A proline-rich strand offers a binder nonpolar rings but few backbone hydrogen bond donors. At this site such a strand runs into helices bearing both charged and nonpolar side chains, and one small protein must accommodate them all. The target is a cyanobacterial branched-chain amino acid ABC transporter ATP-binding protein.

Target sequence: MEVPPPPSITPRQMNLLRVVASMAWSDGELATEEVNVMLDQFSRLFAKQEQQQQELQQELRDYLMQNIPLEELIPKLETQPERELVLILGYEVINSSSRTPDEPKINPDEAAAYQKLLDLLNLPSEVVERLEVEMDNPSDSKAQLIETITRKLGEFIHK

Starting binder, a helical miniprotein of 63 residues: SVLEKIVKKMKEKGFSDKDIEDFKELYNEWVKEGFLDKKQRKYYLENPDDLIEHFENYLKRKR

Folding the sequences together gives this model.
């Protein structure tokens, strides 16, 4: 009888990663190698040894490549700091499609995607206003976006 | 229950009270979030050492 083990990171951590992956991969614009880079970077957040990283990378692929809608994932975020992180990272993803810093900050489609994320996260308006002051400039490339997501996620997990 | 049987075996193996409480919390979260379904729980009732070993690997990564 074949029985898979449960995830080797916590359900909270897995659900957070699922939200991030859903936002980053939602329209399939990342190439296979970019997805592999993200999975490798994610595995390094939770394991220090190469063998454990390789095992975790396969586990993450199995759990994160399921196409689960954000409407099902975001309610599983139990804490406000997790929801704040998701808003920050979602802004980065949504605005990464901007080609120049001189364009309007958000075009209509990006504005709609951001508003949908705000509605799902249900953060107090005062919190959103504070976070928007601190949001970084959009990434110029998919490689830069991946680096930014991984870095901010790592800073949050390792606090 | 499956959890009680596994916890009993962890005590016999000398796991600390802290590690056992962490395991209970993780086990309940696995069940709640659908990461440990009926088929898996039946298997681990019959094979508790397999889940304990999985948990030991989790602990090693955190250290």
């Amino acid at each position: 009888m074949e029985v898979p083990p449960p995830p080797s990171i916590t359900p909270r951590q897995m659900n957070l990663l699922r939200v991030v992956a859903s936002m980053a991969w939602s329209d399939g614009e990342l190439a296979t190698e970019e997805v592999n880079v993200m999975l490798d970077q994610f595995s390094r957040l939770f394991a220090k040894q190469e063998q454990q990283q390789q095992e975790l990378q396969q586990e993450l692929r199995d759990y994160l490549m399921q196409n689960i809608p954000l409407e099902e994932l975001i309610p599983k975020l139990e804490t406000q700091p997790e929801r704040e992180l998701v808003l920050i990272l979602g802004y980065e993803v949504i605005n990464s499609s901007s080609r120049t810093p001189d364009e309007p900050k958000i075009n209509p489609d990006e504005a709609a995607a951001y508003q949908k994320l705000l509605d799902l996260l249900n953060l107090p308006s005062e919190v959103v206003e504070r976070l928007e002051v601190e949001m970084d400039n959009p990434s110029d490339s998919k490689a830069q976006l991946i680096e930014t997501i991984t870095r901010k996620l790592g800073e949050f997990i390792h606090k | 229950s499956v959890l009680e049987k596994i916890v009993k075996k962890m005590k016999e193996k000398g796991f600390s009270d802290k590690d056992i409480e962490d395991f209970k919390e993780l086990y309940n979260e696995w069940v709640k979030e659908g990461f440990l379904d009926k088929k898996q729980r039946k298997y681990y009732l019959e094979n508790p050492d397999d889940l304990i070993e999985h948990f030991e690997n989790y602990l090693k990564r955190k250290r």

Every structure and binding change here is a computer prediction, and none is measured.

The first trial changes the binder's glutamate 33 to arginine. This helix 2 glutamate touches the target's Pro11, forms a salt bridge with Lys76 and lies near Glu78. Predicted binding is impaired. The variant cannot be placed reliably, but facing Lys76 with a positive charge is a plausible cost.

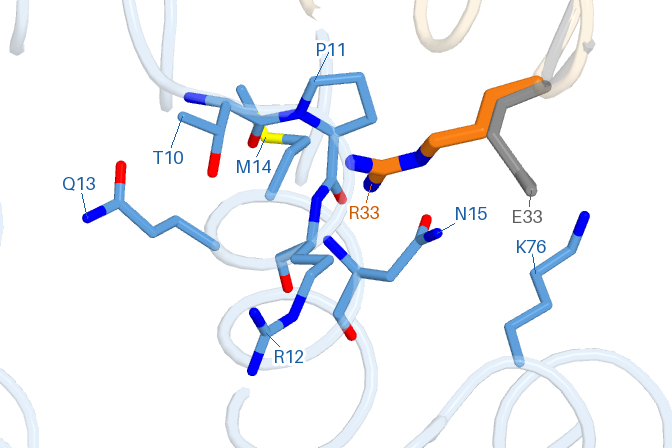
Glutamate 33 (gray) to arginine (orange), overlaid on the earlier pose, with target residues including Pro11 and Lys76 in blue. These views use one predicted model apiece and draw its polar contacts as dashes; the text counts only contacts that most of the models share.

Next comes phenylalanine 35 to histidine, in the loop after helix 2, where the ring lies against the target's Pro7, Pro11, Met14, Arg18 and Tyr63. The binder is expected to hold more loosely than the starting design. No dependable pose emerges; a smaller, more polar ring may cover this patch poorly.

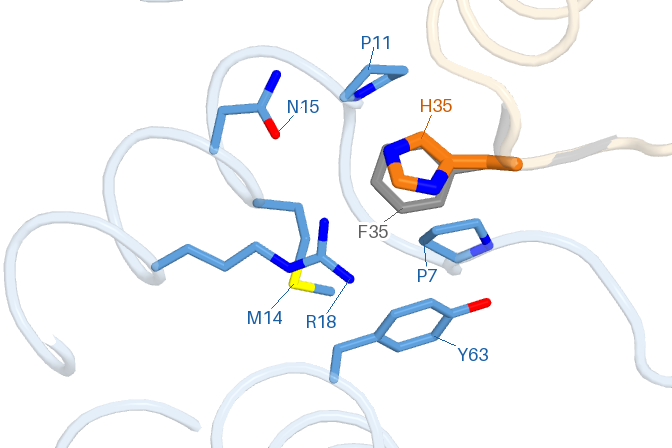
Phenylalanine 35 to histidine, overlaid on the earlier pose near target Pro7, Met14 and Tyr63.

If the same ring is replaced by changing phenylalanine 35 to arginine, the binder is predicted to bind worse. Its placement is again uncertain. A flexible, charged chain probably suits the target's prolines and Arg18 less well.

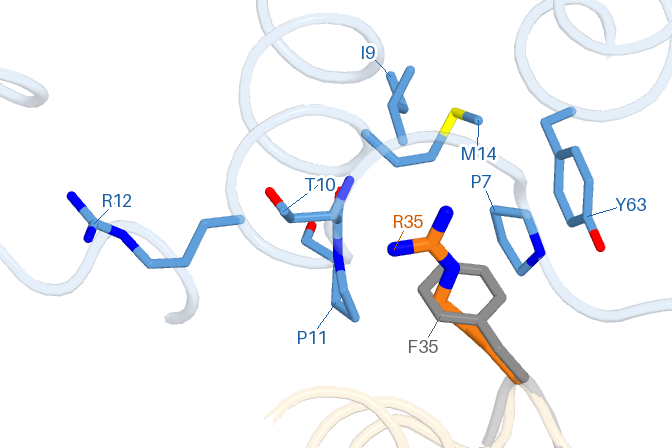
Phenylalanine 35 to arginine, overlaid on the earlier pose near target Pro11 and Met14.

In helix 4, histidine 54 to tyrosine replaces a ring that touches the target's Pro5, Pro6 and Ser8 and hydrogen bonds to the Pro6 backbone. In the model this looks like a step backward, with no trustworthy pose. Tyrosine may be too long to preserve that bond.

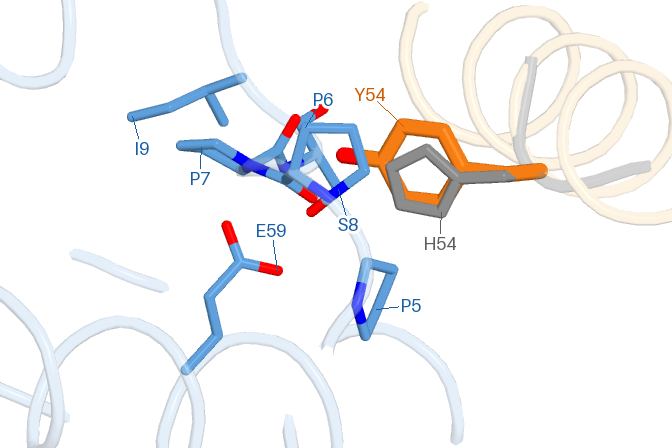
Histidine 54 to tyrosine, overlaid on the earlier pose near target Pro5, Pro6 and Ser8.

Further along helix 4, the substitution is arginine 61 to isoleucine. The arginine hydrogen bonds to the target's Ser8 and rests against it, Ala47 and Gln52. Predicted binding is enhanced, making this the best design so far. Ile61 gives up Ser8, keeps Ala47 and Gln52, and reaches Phe46, suggesting that nonpolar packing outweighs the lost bonds. Elsewhere, the binder's Lys39 and Tyr44 meet target Val3, and its Tyr58 meets target Ser8.

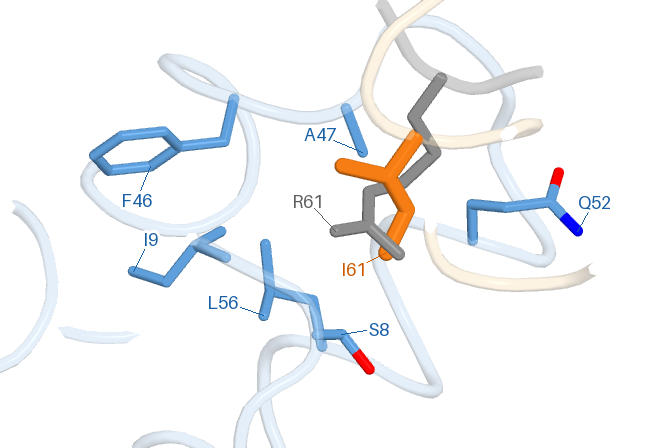
Arginine 61 to isoleucine, near target Ser8, Phe46, Ala47 and Gln52.

With Ile61 carried forward, the next trial changes glutamine 40 to glutamate in helix 3. The glutamine touches the target's Val3 and hydrogen bonds to the Pro4 backbone. The modelled hold loosens. Glu40 keeps Val3 but loses the bond, probably because a carboxylate has no hydrogen to give a backbone carbonyl. The binder's Lys39 also leaves Val3.

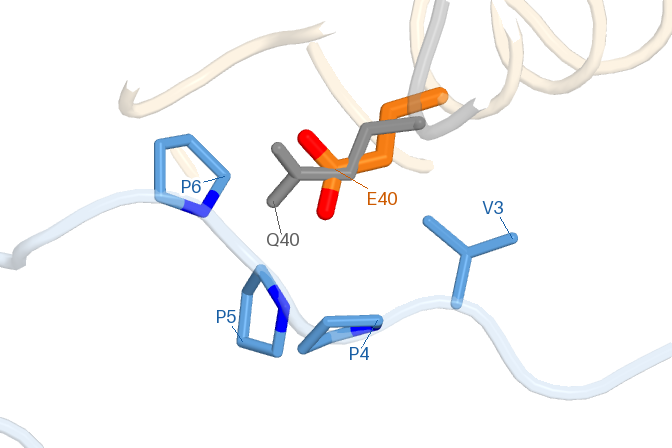
Glutamine 40 to glutamate, near target Val3 and Pro4.

The binder's loop residue Leu36 rests on the target's Pro6. If we change leucine 36 to phenylalanine, binding is predicted to be far worse. No reliable arrangement is found, so crowding by the larger ring is only a guess.

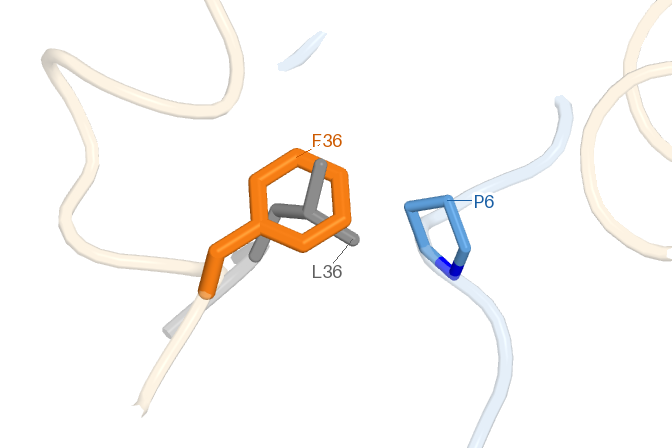
Leucine 36 to phenylalanine, overlaid on the earlier pose beside target Pro6.

Isoleucine 61 to leucine moves a branch in the side chain touching the target's Phe46, Ala47 and Gln52. The computed result looks like a setback. Leu61 trades Phe46 for Ser8, while the binder's Tyr58 loses target Ser8 and Ile9. Shape appears to matter alongside hydrophobicity.

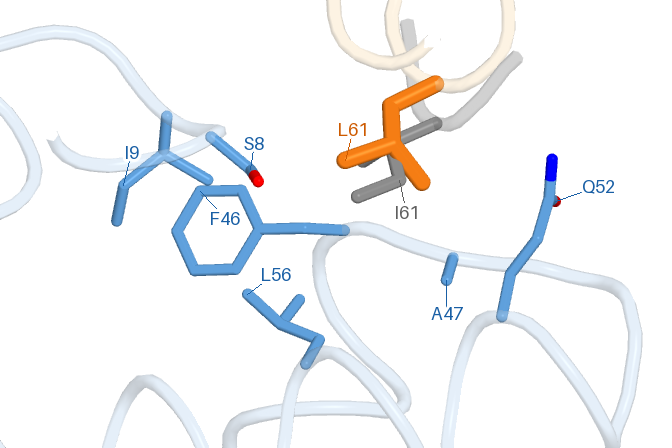
Isoleucine 61 to leucine, near target Ser8, Phe46 and Gln52.

In helix 2, glutamate 29 to asparagine removes the charge from a residue touching the target's Pro11. There is no net effect on predicted binding, and glutamate stays. Asn29 also touches Pro11, which apparently suffices in this design.

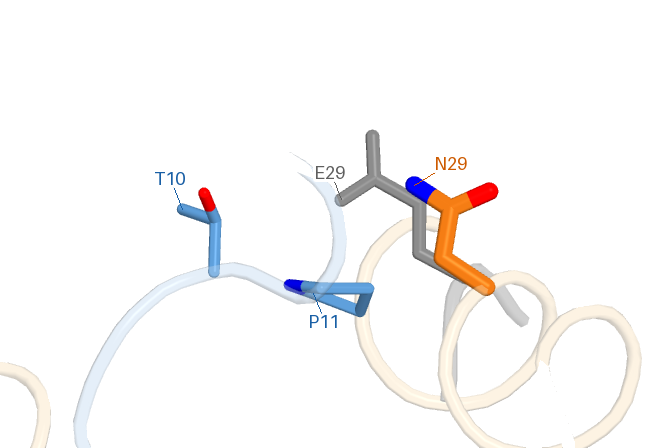
Glutamate 29 to asparagine, near target Thr10 and Pro11.

Now take glutamate 33 to phenylalanine. In the best design so far, this glutamate touches the target's Pro11, hydrogen bonds to Asn15 and sits near the like charge of Glu78. The binder is expected to hold more tightly, and the substitution is kept. Phe33 lies against target Pro11, Arg12, Asn15 and Lys76, and its backbone hydrogen bonds to Lys76. Broader packing and relief of repulsion probably both help. The binder's Leu26 also reaches Pro11, while its Lys32 approaches the similarly charged Arg12.

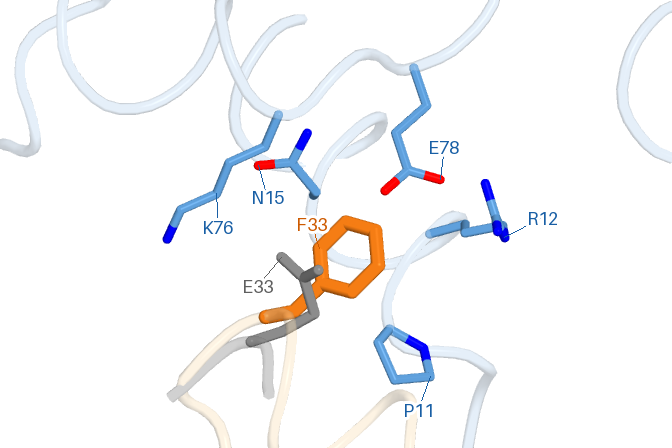
Glutamate 33 to phenylalanine, near target Pro11, Arg12, Lys76 and Glu78.

Phenylalanine 33 to aspartate puts a short acid in place of the ring spanning target Pro11, Arg12, Asn15 and Lys76. With this change the binder is predicted to bind worse. Asp33 keeps only Pro11 and lies near target Glu78, so lost packing and renewed repulsion are likely causes. Among other shifts, a salt bridge that the Phe33 design makes between binder Glu29 and target Arg12 disappears.

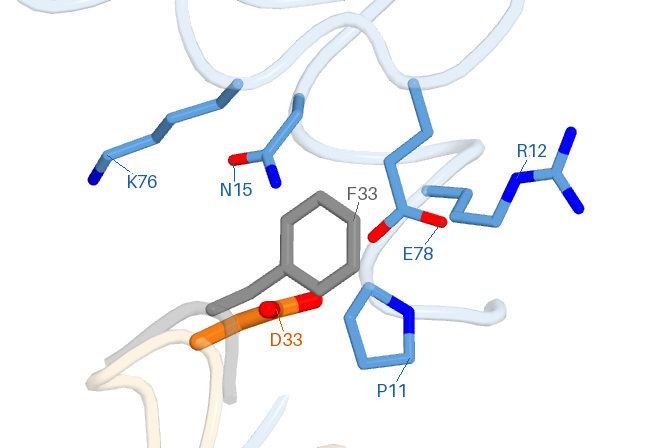
Phenylalanine 33 to aspartate, near target Pro11, Arg12 and Glu78.

Isoleucine 6 to leucine alters a helix 1 position with no lasting target contact. The prediction looks like a wash, and isoleucine stays. Leucine does not engage the target either.

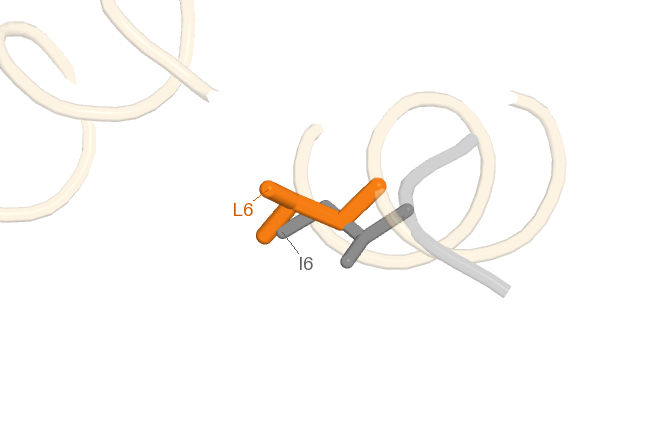
Isoleucine 6 to leucine, with no target residue close enough to draw.

Back in the loop, phenylalanine 35 to tyrosine adds a hydroxyl to the ring touching target Pro7, Pro11, Met14, Arg18 and Tyr63. A large enhancement of predicted binding follows, and this becomes the best design so far. Tyr35 still packs against the prolines, Met14 and Tyr63, and now hydrogen bonds to target Asn15 and Arg18. These bonds likely outweigh the losses nearby, which include binder Phe33's contact with Asn15 and its backbone bond to target Lys76.

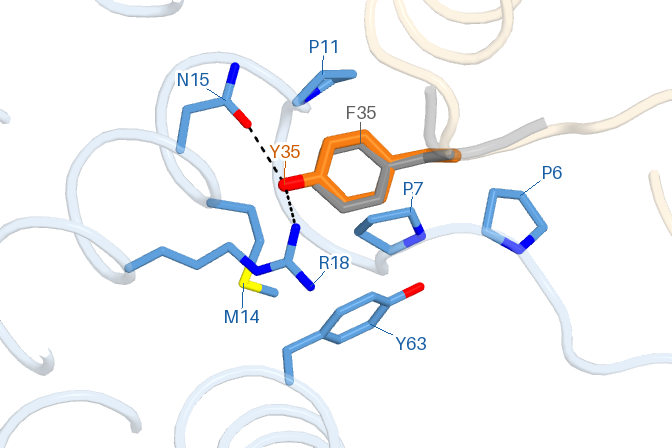
Phenylalanine 35 to tyrosine, near target Met14, Asn15, Arg18 and Tyr63.

Aspartate 22 to glutamate lengthens a helix 2 side chain that has no regular partner on the target. The modelled hold is about as tight as before. Glu22 finds no partner either and is not kept.

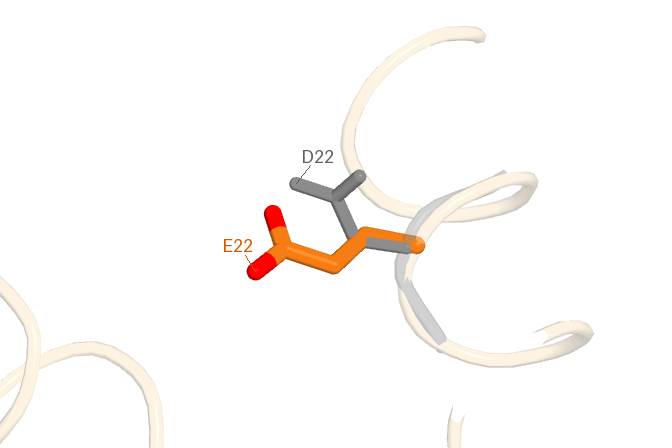
Aspartate 22 to glutamate, with no target residue in range.

The binder's Glu29 now touches the target's Pro11 and Arg12, forming a salt bridge with the latter. If we change glutamate 29 to lysine, predicted binding is far worse. Lys29 keeps Pro11 and pairs with target Glu78, while binder Tyr35 loses its bond to target Asn15. The new salt bridge seems a poor replacement for the old.

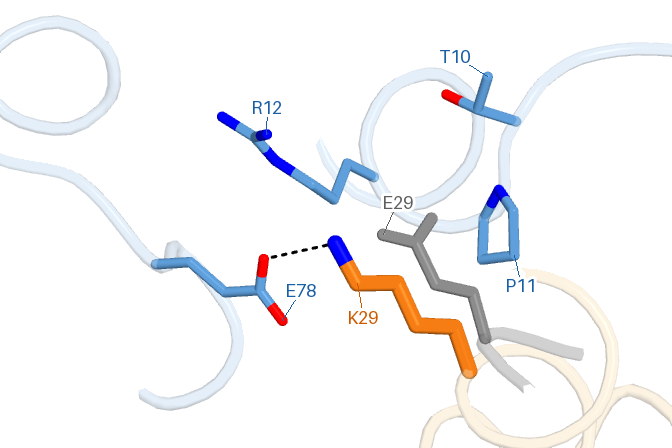
Glutamate 29 to lysine, near target Pro11, Arg12 and Glu78.

Glutamate 29 to methionine offers target Pro11 and Arg12 an uncharged chain of similar length. In the model this looks like a long step backward. Met29 touches only Pro11, suggesting that losing Arg12 is costly even without charge reversal.

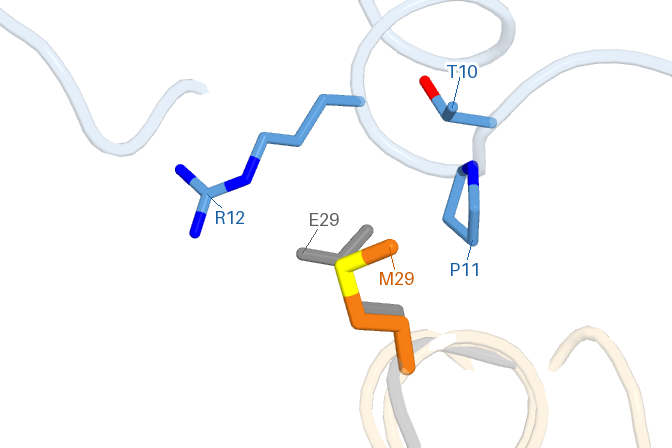
Glutamate 29 to methionine, near target Pro11 and Arg12.

Isoleucine 61 to tyrosine brings an aromatic ring to the position touching target Phe46, Ala47 and Gln52. Predicted binding is impaired. Tyr61 touches only Ser8 and Gln52, and binder Tyr58 loses target Ser8 and Ile9. As with leucine, the replacement seems to miss Phe46 and disturb its own neighbor.

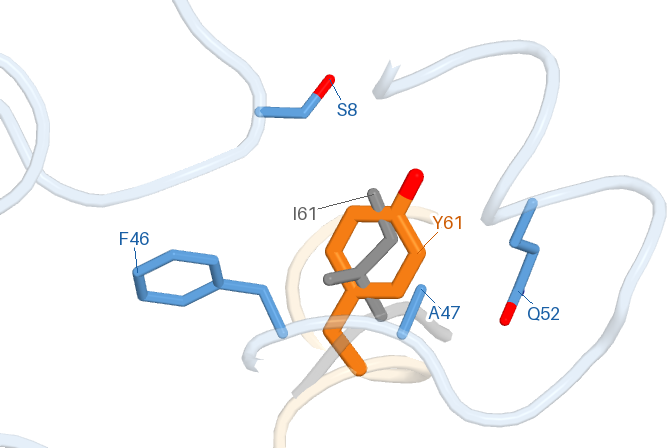
Isoleucine 61 to tyrosine, near target Ser8, Phe46 and Gln52.

Glutamate 29 to alanine trims the side chain meeting target Pro11 and Arg12 to a methyl group. The binder is expected to hold far more loosely. Ala29 retains just Pro11, again pointing to the salt bridge. Asparagine was probably tolerated earlier because that design had no such bridge to lose.

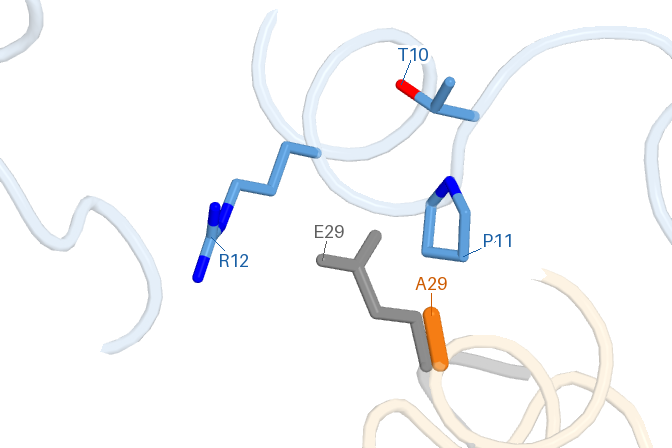
Glutamate 29 to alanine, near target Pro11 and Arg12.

Glutamate 4 to aspartate shortens a helix 1 residue without persistent target contacts. The binder is predicted to bind about equally well. Asp4 likewise stays out of the interface and is not adopted.

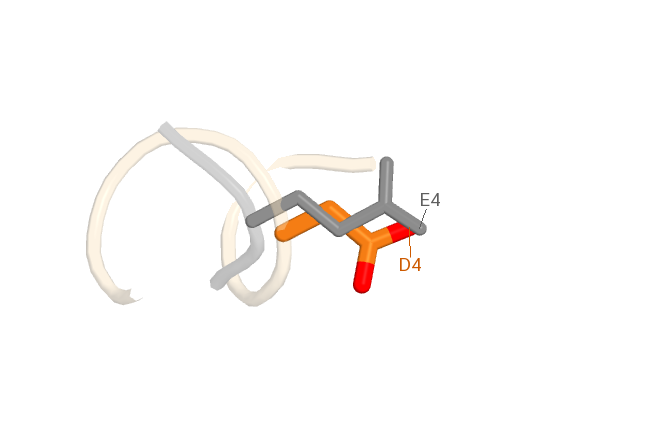
Glutamate 4 to aspartate, with no target residue near enough to show.

The best design overall combines arginine 61 to isoleucine, glutamate 33 to phenylalanine and phenylalanine 35 to tyrosine. It is predicted to bind far better than the start, with a confidently modelled interface.

Final sequence: SVLEKIVKKMKEKGFSDKDIEDFKELYNEWVKFGYLDKKQRKYYLENPDDLIEHFENYLKIKR

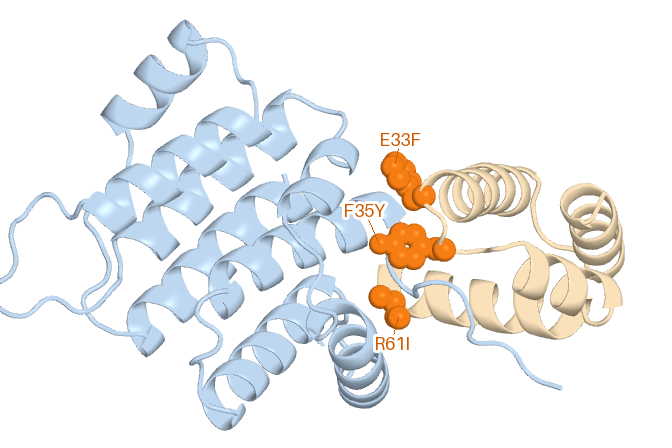
The final complex, with the target pale blue, the binder pale orange and the substituted side chains as orange spheres.

For this target, the predictions favor aromatic rings around its Pro11: phenylalanine at binder position 33, and tyrosine at 35 to add hydrogen bonds to the target's Asn15 and Arg18. With those in place, they favor glutamate at 29, paired with target Arg12. Along the proline-rich strand they favor keeping the binder's Leu36 for packing and its Gln40 and His54 for bonds to the target backbone, while position 61 is best filled by isoleucine against target Phe46 and Ala47.

They disfavor charge at binder position 33, histidine or arginine at 35, larger rings at 36 and 54, an acid at 40, leucine or tyrosine at 61, and removal of the acid at 29 once it is paired. Conservative substitutions away from the interface make little predicted difference.